# Side-chain swaps in a minibinder against a bacterial CoA-binding domain-containing protein

Target sequence: MNVKDSEFKALLEKYKKFSVYGLSPDATKPSHYVPAYMRDHGWDMVGLYPKTHESGGFKIYNTLAEVPAEYRKFVDVFRSSDRIDEVVDEALAAGGVEVLWLQLGITNPEAEARAEKAGIKVVSNRCLIIEHKKNF

Starting binder sequence: QNFAGMSPKQMLLRLLDRYLKNPNLDEARRLLEELRAYRARVLREKARGEASEEDLDQVLDDEQMAMAEQFVKQVEEEVRRAQ

Predicted structure:
Amino acid sequence: MNVKDSEFKALLEKYKKFSVYGLSPDATKPSHYVPAYMRDHGWDMVGLYPKTHESGGFKIYNTLAEVPAEYRKFVDVFRSSDRIDEVVDEALAAGGVEVLWLQLGITNPEAEARAEKAGIKVVSNRCLIIEHKKNF
Amino acid sequence: QNFAGMSPKQMLLRLLDRYLKNPNLDEARRLLEELRAYRARVLREKARGEASEEDLDQVLDDEQMAMAEQFVKQVEEEVRRAQ
């Protein structure tokens, strides 16, 4: 990842609108309750999921290209590490992605490097709940 | 303590709630021990074809376990800083 932990506060202050890649309808999963936590603390979240759903009252899109440009700048990622190449491919094709935040337990050094070379800021293996509590 | 009857997913949400509101290291460690024990048991039973459908549905996956481990690590760091 090409972002230092000391930069996380400024990053989260700059970006207040997130796309959540893999926002699950299952409220017992981190891919649901982490975005819900951030929304409760003043961030505006929309979701990406293969099937549209209404769990948690989130607006859900099926592809990153369908997401409004203002939400596409910061992508919060809940996909397994072996799928991050697909996420990076989609981000580059859609355009306008400035940050990829890979949640806790998610890393893919080769895919991360591709995104970084394209000028995207990458955070990996970090939980937004933990970083919010530490910085705010 | 009063973790009887809680599913692993409920224990993880309790751990998160306590981490956010009122960190308690003894409680956090006991919750993590329970989560580890449950997962180890279910994985052994699964390997023998003996795991119940309820246990397979409730057992934490790798991502959820990583969350539990990390929440306890953060509680440990907070207690250390307070010393």

The target is a bacterial CoA-binding domain-containing protein. At the site, its helices supply Pro30, Tyr33, Val34, Tyr37, Ile129, Ile130, Lys133 and Lys134, and its loops supply Thr28, Lys29, Phe78, Gln103, Leu104, Gly105, Ile106 and Cys127. The 83-residue binder meets this surface with helices 1 and 4.

Every structure here, and every gain, loss or lack of change, is computed rather than measured. Each trial is compared with the working design, the best so far, which begins as the starting sequence.

## Trial 1: L20I

Binder Leu20, on helix 1, rests against target Tyr37. Does L20I sacrifice binding strength?

Yes, predicted strength falls. Ile20 keeps target Tyr37 and adds Ile129, so the contacts do not explain the loss. Branching next to the backbone may suit this helix less well.

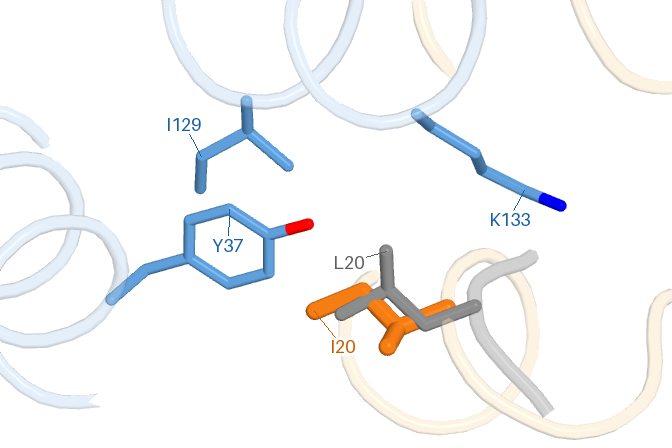
L20I beside target Tyr37, Ile129 and Lys133, with the old side chain gray, the new one orange and target residues blue. In every panel, a dashed line is a polar contact in that particular model; a bond that most other predictions lack is treated as absent in the text.

## Trial 2: L13F and E63Q

Binder Leu13, on helix 1, touches target Tyr33, while binder Glu63, on helix 4, touches target Pro30. Is a variant with L13F and E63Q likely to gain or lose affinity?

Likely neither: predicted affinity roughly holds, and the working design stays. Phe13 keeps target Tyr33, and Gln63 hydrogen-bonds to the backbone of target Leu104. Contacts lost elsewhere, with target Thr28 and Cys127, may offset that bond.

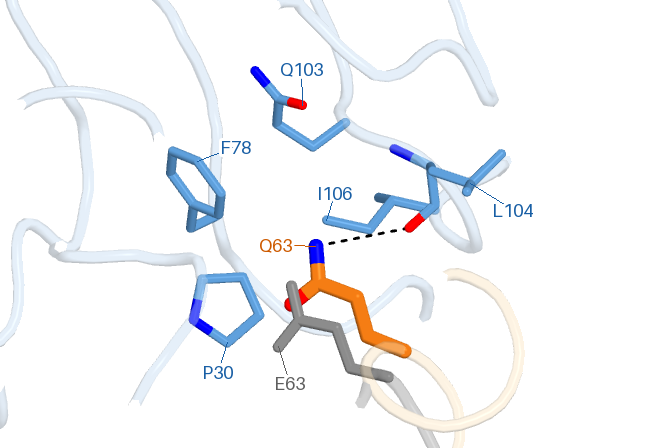
E63Q with target Pro30, Phe78, Gln103, Leu104 and Ile106.

## Trial 3: L16Y

Binder Leu16, on helix 1, lies against target Tyr33 and Ile129. Is L16Y tolerated without loss of affinity?

No, predicted affinity drops sharply. Tyr16 touches the same partners, but its larger, hydroxyl-bearing ring may fit them poorly.

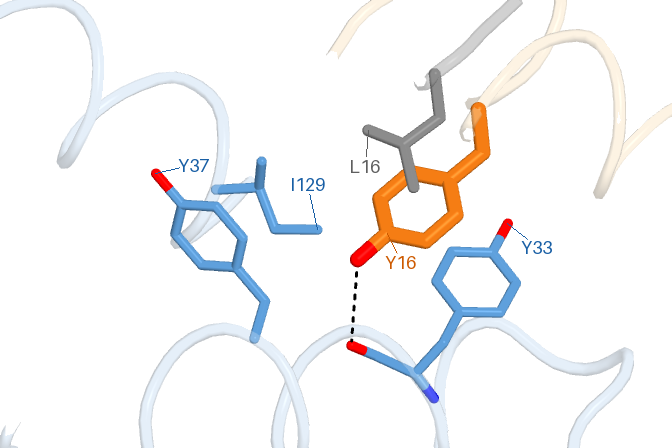
L16Y with target Tyr33, Tyr37 and Ile129.

## Trial 4: L20V

Does L20V, which shortens the binder side chain facing target Tyr37, sacrifice binding strength?

Yes, modelled binding weakens. Val20 still reaches target Tyr37, while binder Leu13 gains target Thr28 and binder Gln64 loses target Pro30. Valine branches next to the backbone as isoleucine does, suggesting that shape matters here.

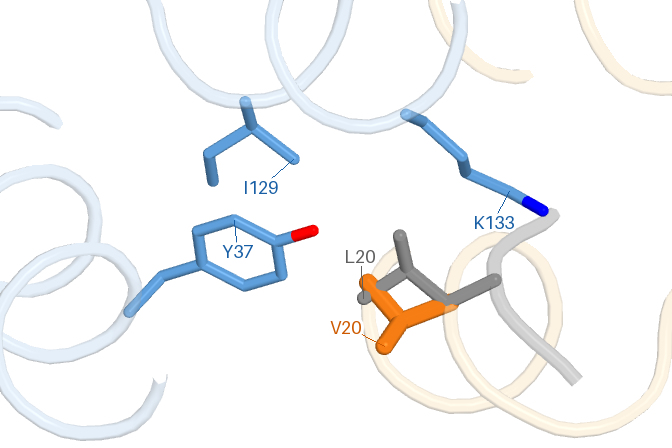
L20V with target Tyr37, Ile129 and Lys133.

## Trial 5: F71R

Binder Phe71, on helix 4, sits against target Ile130. Is the F71R variant likely to gain or lose affinity?

It is predicted to lose a great deal, and no reliable bound arrangement emerges. A charged group is probably a poor substitute for a nonpolar ring beside isoleucine.

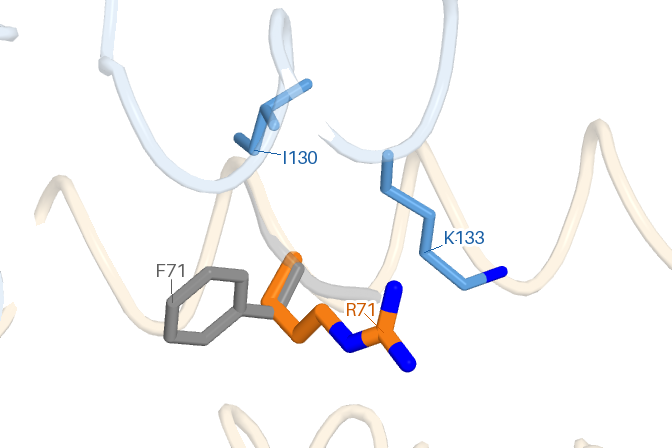
F71R laid onto the working design's pose, with target Ile130 and Lys133.

## Trial 6: Q70L

Binder Gln70, on helix 4, touches target Leu104 and Ile130. Is Q70L tolerated without loss of affinity?

No, the computed loss is large. Leu70 keeps both partners, but binder Gln64 loses target Pro30 and its hydrogen bond to target Thr28, which binder Leu13 now touches. The swap may shift how the binder sits.

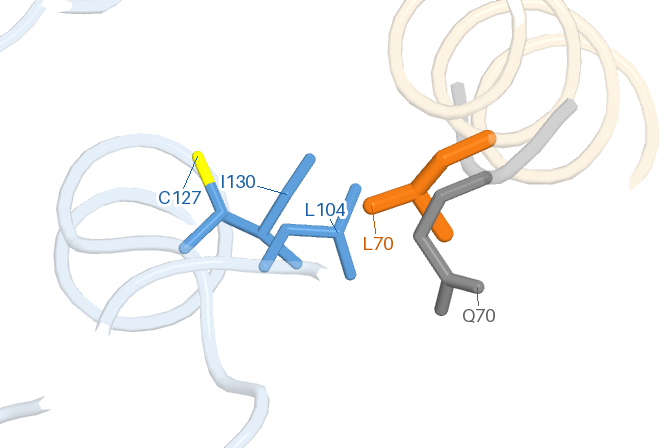
Q70L with target Leu104, Cys127 and Ile130.

## Trial 7: L20K

L20K puts a positive charge where binder Leu20 meets target Tyr37. Does it sacrifice binding strength?

Yes, predicted strength falls steeply, and the binder cannot be placed with confidence. Lysine plausibly suits neither the nonpolar contact nor the like charge of nearby target Lys133.

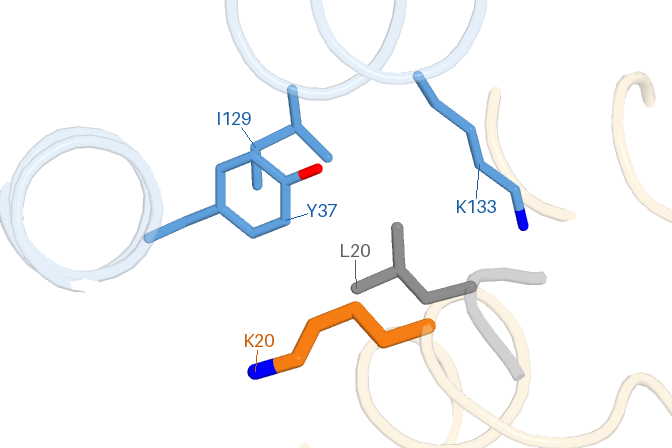
L20K with target Tyr37, Ile129 and Lys133.

## Trial 8: Q70V

Q70V replaces the binder glutamine touching target Leu104 and Ile130 with a small nonpolar residue. Is affinity likely to rise or fall?

It is expected to fall. Val70 retains both contacts, but binder Glu63 leaves target Pro30, and binder Glu78 loses its salt bridge to target Lys133. Again, the cost may arise elsewhere along helix 4.

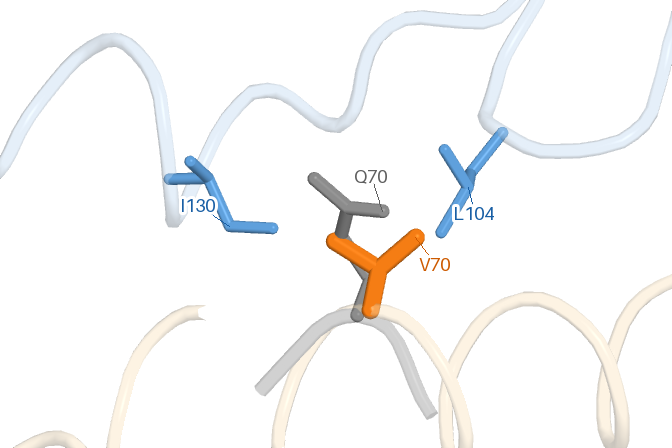
Q70V with target Leu104 and Ile130.

## Trial 9: F71Y and Q74D

Binder Phe71 and Gln74, a turn apart on helix 4, both touch target Ile130. Are F71Y and Q74D tolerated together without loss of affinity?

No, predicted affinity is far lower, with no dependable pose. The added hydroxyl or the short acid could disturb packing around target Ile130, but their effects cannot be separated.

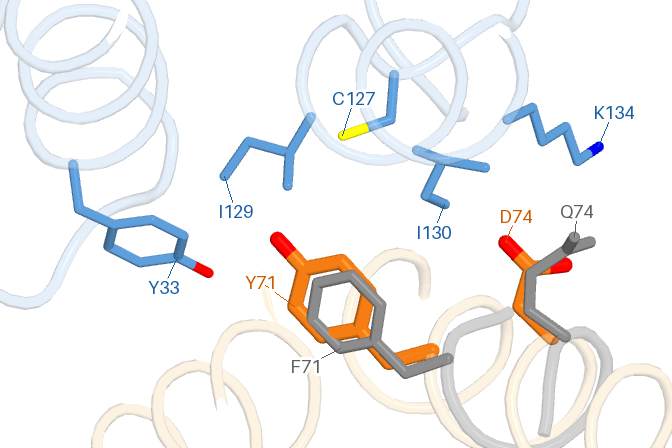
F71Y and Q74D with target Tyr33, Cys127, Ile129, Ile130 and Lys134.

## Trial 10: L13Y and F71D

Binder Leu13 meets target Tyr33, and binder Phe71 meets target Ile130. Does pairing L13Y with F71D sacrifice binding strength?

Yes, the predicted sacrifice is heavy, and the bound position is uncertain. Charge beside target Ile130 is a plausible cause, though this trial isolates neither swap.

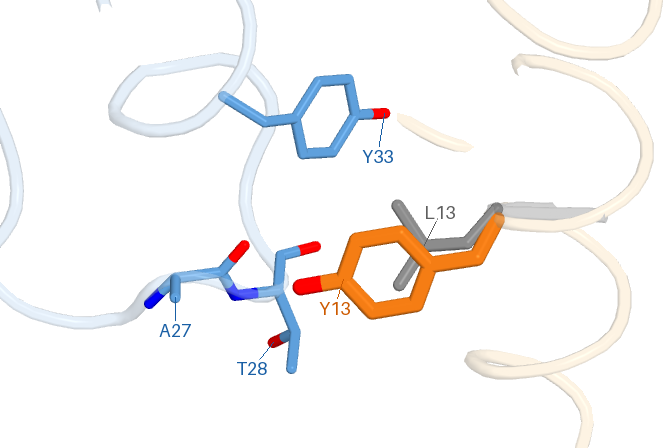
L13Y laid onto the working design's pose, with target Ala27, Thr28 and Tyr33.

## Trial 11: Q74E

Q74E turns the binder amide touching target Ile130 into an acid of similar size. Is the variant likely to gain or lose affinity?

It is predicted to gain, and Q74E enters the working design. Glu74 keeps target Ile130 and forms a salt bridge with target Lys134, the likely source of the gain. Elsewhere, binder Glu63 moves from target Pro30 to Gly105 and binder Leu13 reaches target Thr28, while the hydrogen bond to target Thr28 and the contact with target Cys127 disappear.

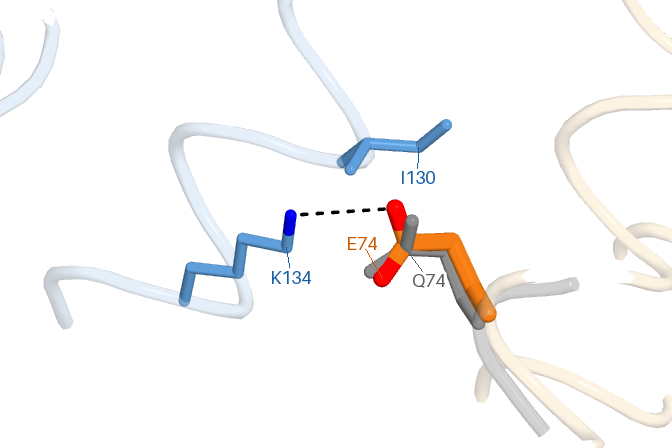
Q74E with target Ile130 and Lys134.

## Trial 12: Q70W

Binder Gln70 spans target Leu104 and Ile130. Is Q70W tolerated without loss of affinity?

No, computed affinity is much lower. Trp70 keeps only target Leu104, and the recently gained contacts with target Thr28 and Gly105 vanish. The large ring probably cannot sit as glutamine does.

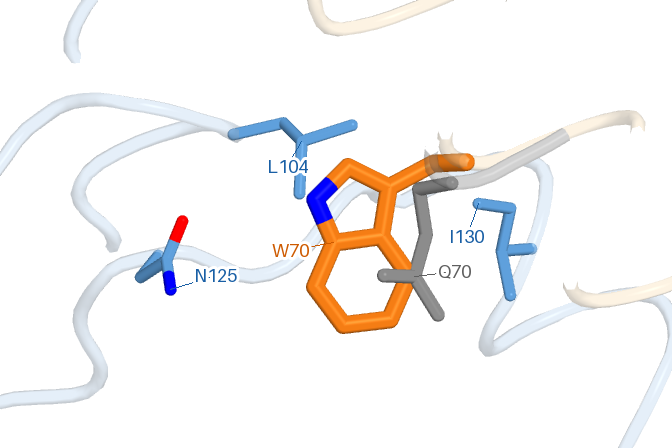
Q70W with target Leu104, Asn125 and Ile130.

## Trial 13: E63N

Binder Glu63 now lies against target Gly105 and Ile106. Does E63N sacrifice binding strength?

No, predicted strength improves, and the swap is carried forward. Asn63 touches target Phe78 and hydrogen-bonds to the backbone of target Leu104. Binder Ala66 also gains that leucine, though binder Leu20 loses target Ile129. Glutamine makes such a bond in trial 2, alongside L13F, without a net gain, so asparagine's shorter reach may matter.

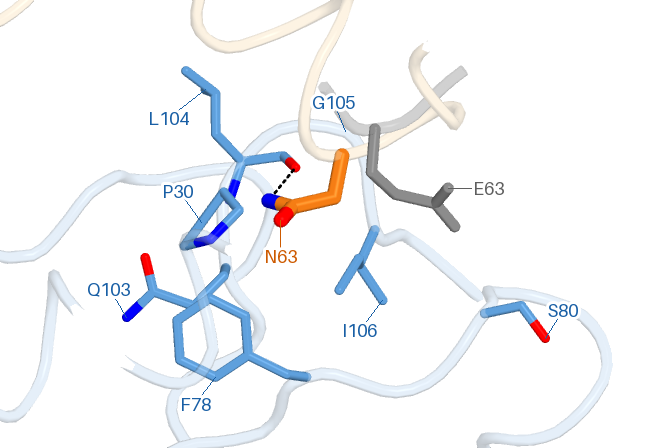
E63N with target Pro30, Phe78, Leu104, Gly105 and Ile106.

## Trial 14: F71D

F71D, this time alone, replaces the binder ring resting on target Ile130. Is affinity likely to rise or fall?

It is predicted to fall steeply, and no trustworthy pose results. Since arginine also fares badly here, the position appears to need nonpolar packing that neither charge supplies.

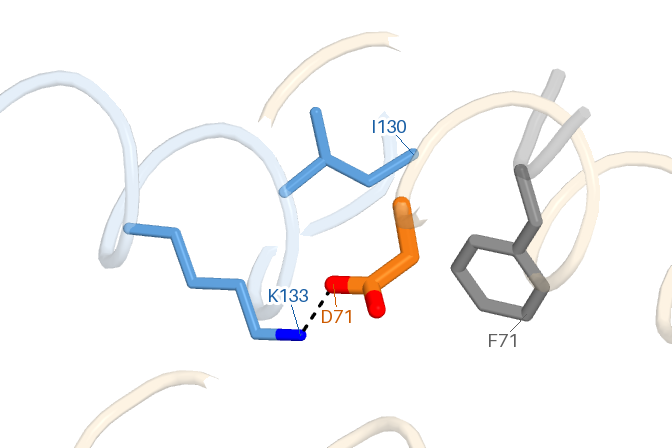
F71D with target Ile130 and Lys133.

## Trial 15: R18I and Q64E

Binder Arg18, on helix 1, has no consistent target contact, while binder Gln64, on helix 4, touches target Pro30. Are R18I and Q64E tolerated without loss of affinity?

Yes, predicted affinity even improves, and both join the working design. The contacts are unchanged and offer no explanation. Glu64 may be attracted to nearby target Lys29, but neither swap can take the credit alone.

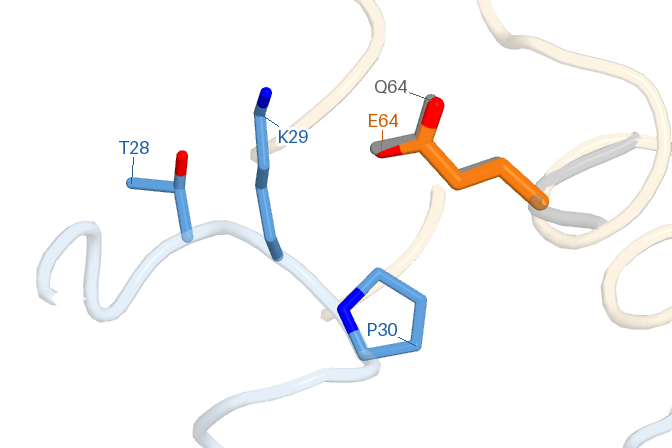
Q64E with target Thr28, Lys29 and Pro30.

## Trial 16: N63F

Binder Asn63 touches target Phe78 and Ile106 and hydrogen-bonds to the backbone of target Leu104. Does N63F sacrifice binding strength?

Yes, modelled strength declines. Phe63 keeps only target Ile106, while binder Ala66 loses target Leu104 and binder Leu20 loses target Lys133. The ring cannot supply the hydrogen bond, which probably contributes.

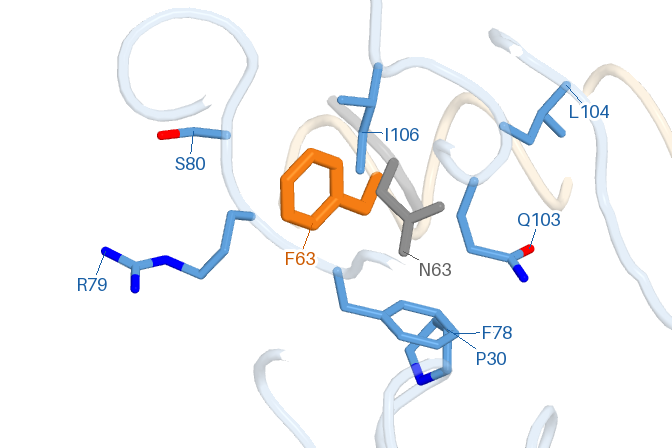
N63F with target Pro30, Phe78, Gln103, Leu104 and Ile106.

## Trial 17: L12Y

Binder Leu12, on helix 1, only grazes target Pro30 and Tyr33. Is the L12Y variant likely to gain or lose affinity?

A large loss is predicted. Yet Tyr12 presses against both and hydrogen-bonds to target Tyr33. Binder Leu13 gains target Thr28, and binder Leu20 loses target Lys133. These contacts do not account for so large a drop, though crowding might.

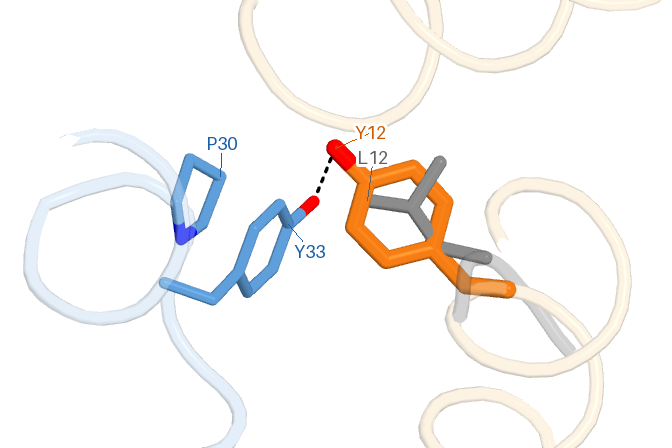
L12Y with target Pro30 and Tyr33.

## Trial 18: K9S

Binder Lys9, on helix 1, leans on target Thr28. Is K9S tolerated without loss of affinity?

Yes, predicted affinity is about the same, and the working design keeps lysine. Ser9 merely brushes target Thr28 and Lys29, but a new salt bridge between binder Glu64 and target Lys29 may compensate.

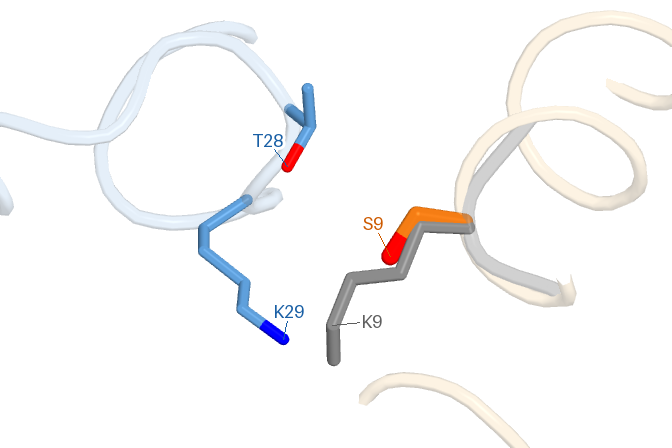
K9S with target Thr28 and Lys29.

## Trial 19: Y19F and N63Y

Binder Tyr19, on helix 1, touches target Ile130 and Lys133. Binder Asn63 engages target Phe78, Ile106 and the Leu104 backbone. Does combining Y19F and N63Y sacrifice binding strength?

Yes, predicted binding is far weaker. Phe19 keeps its partners, while Tyr63 touches target Pro30 and Phe78 without the backbone hydrogen bond. Binder Ala66 loses target Leu104, and binder Met67 loses target Tyr33. The resemblance to N63F implicates position 63, but Y19F may contribute.

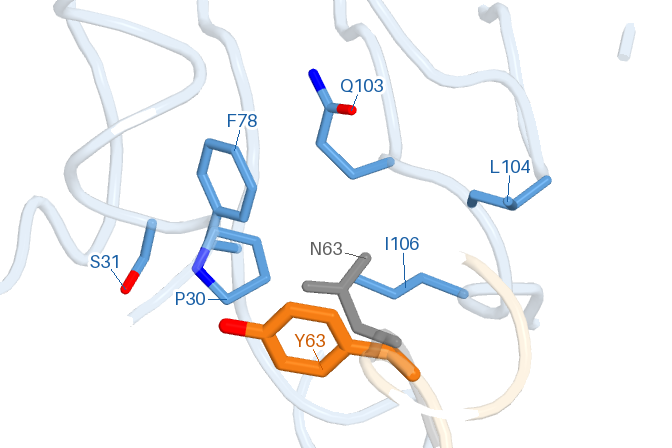
N63Y with target Pro30, Phe78, Gln103, Leu104 and Ile106.

## The final design

The best design carries R18I, E63N, Q64E and Q74E. It is predicted to bind far better than the start, with a confidently modelled interface.

Final binder sequence: QNFAGMSPKQMLLRLLDIYLKNPNLDEARRLLEELRAYRARVLREKARGEASEEDLDQVLDDNEMAMAEQFVKEVEEEVRRAQ

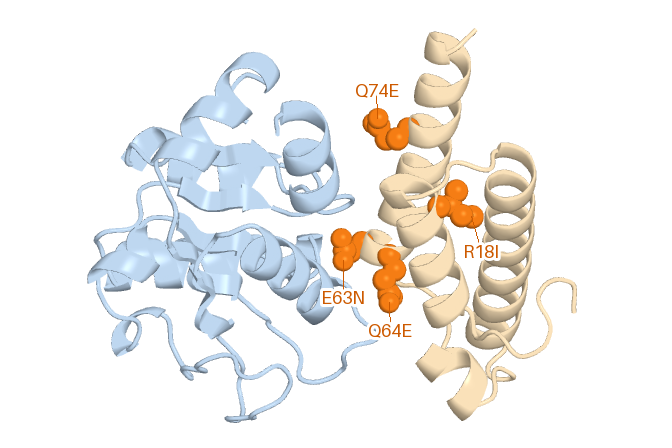
The final complex, with the target pale blue, the binder pale orange and side chains that differ from the start as orange spheres.

## What this target wants from a binder

The predictions favor a nonpolar center: binder Leu16 and Leu20 against target Tyr33, Tyr37 and Ile129, and binder Phe71 against target Ile130. Binder Leu13, Tyr19 and Met67 add packing, though none is tested alone.

Around that center they favor polar side chains. At binder position 63, a short amide reaches the backbone of target Leu104, and at 70 glutamine outranks every nonpolar replacement tried. Binder Glu74 and Glu78 pair with target Lys134 and Lys133, respectively. Binder Ile18 and Glu64 are favored as a pair, and position 9 accepts lysine or serine.

On the binder, the predictions disfavor charge at 71, lysine, isoleucine or valine at 20, tyrosine at 12 or 16, and aromatic rings at 63. Added contacts alone do not ensure better predicted binding, as L20I and L12Y show.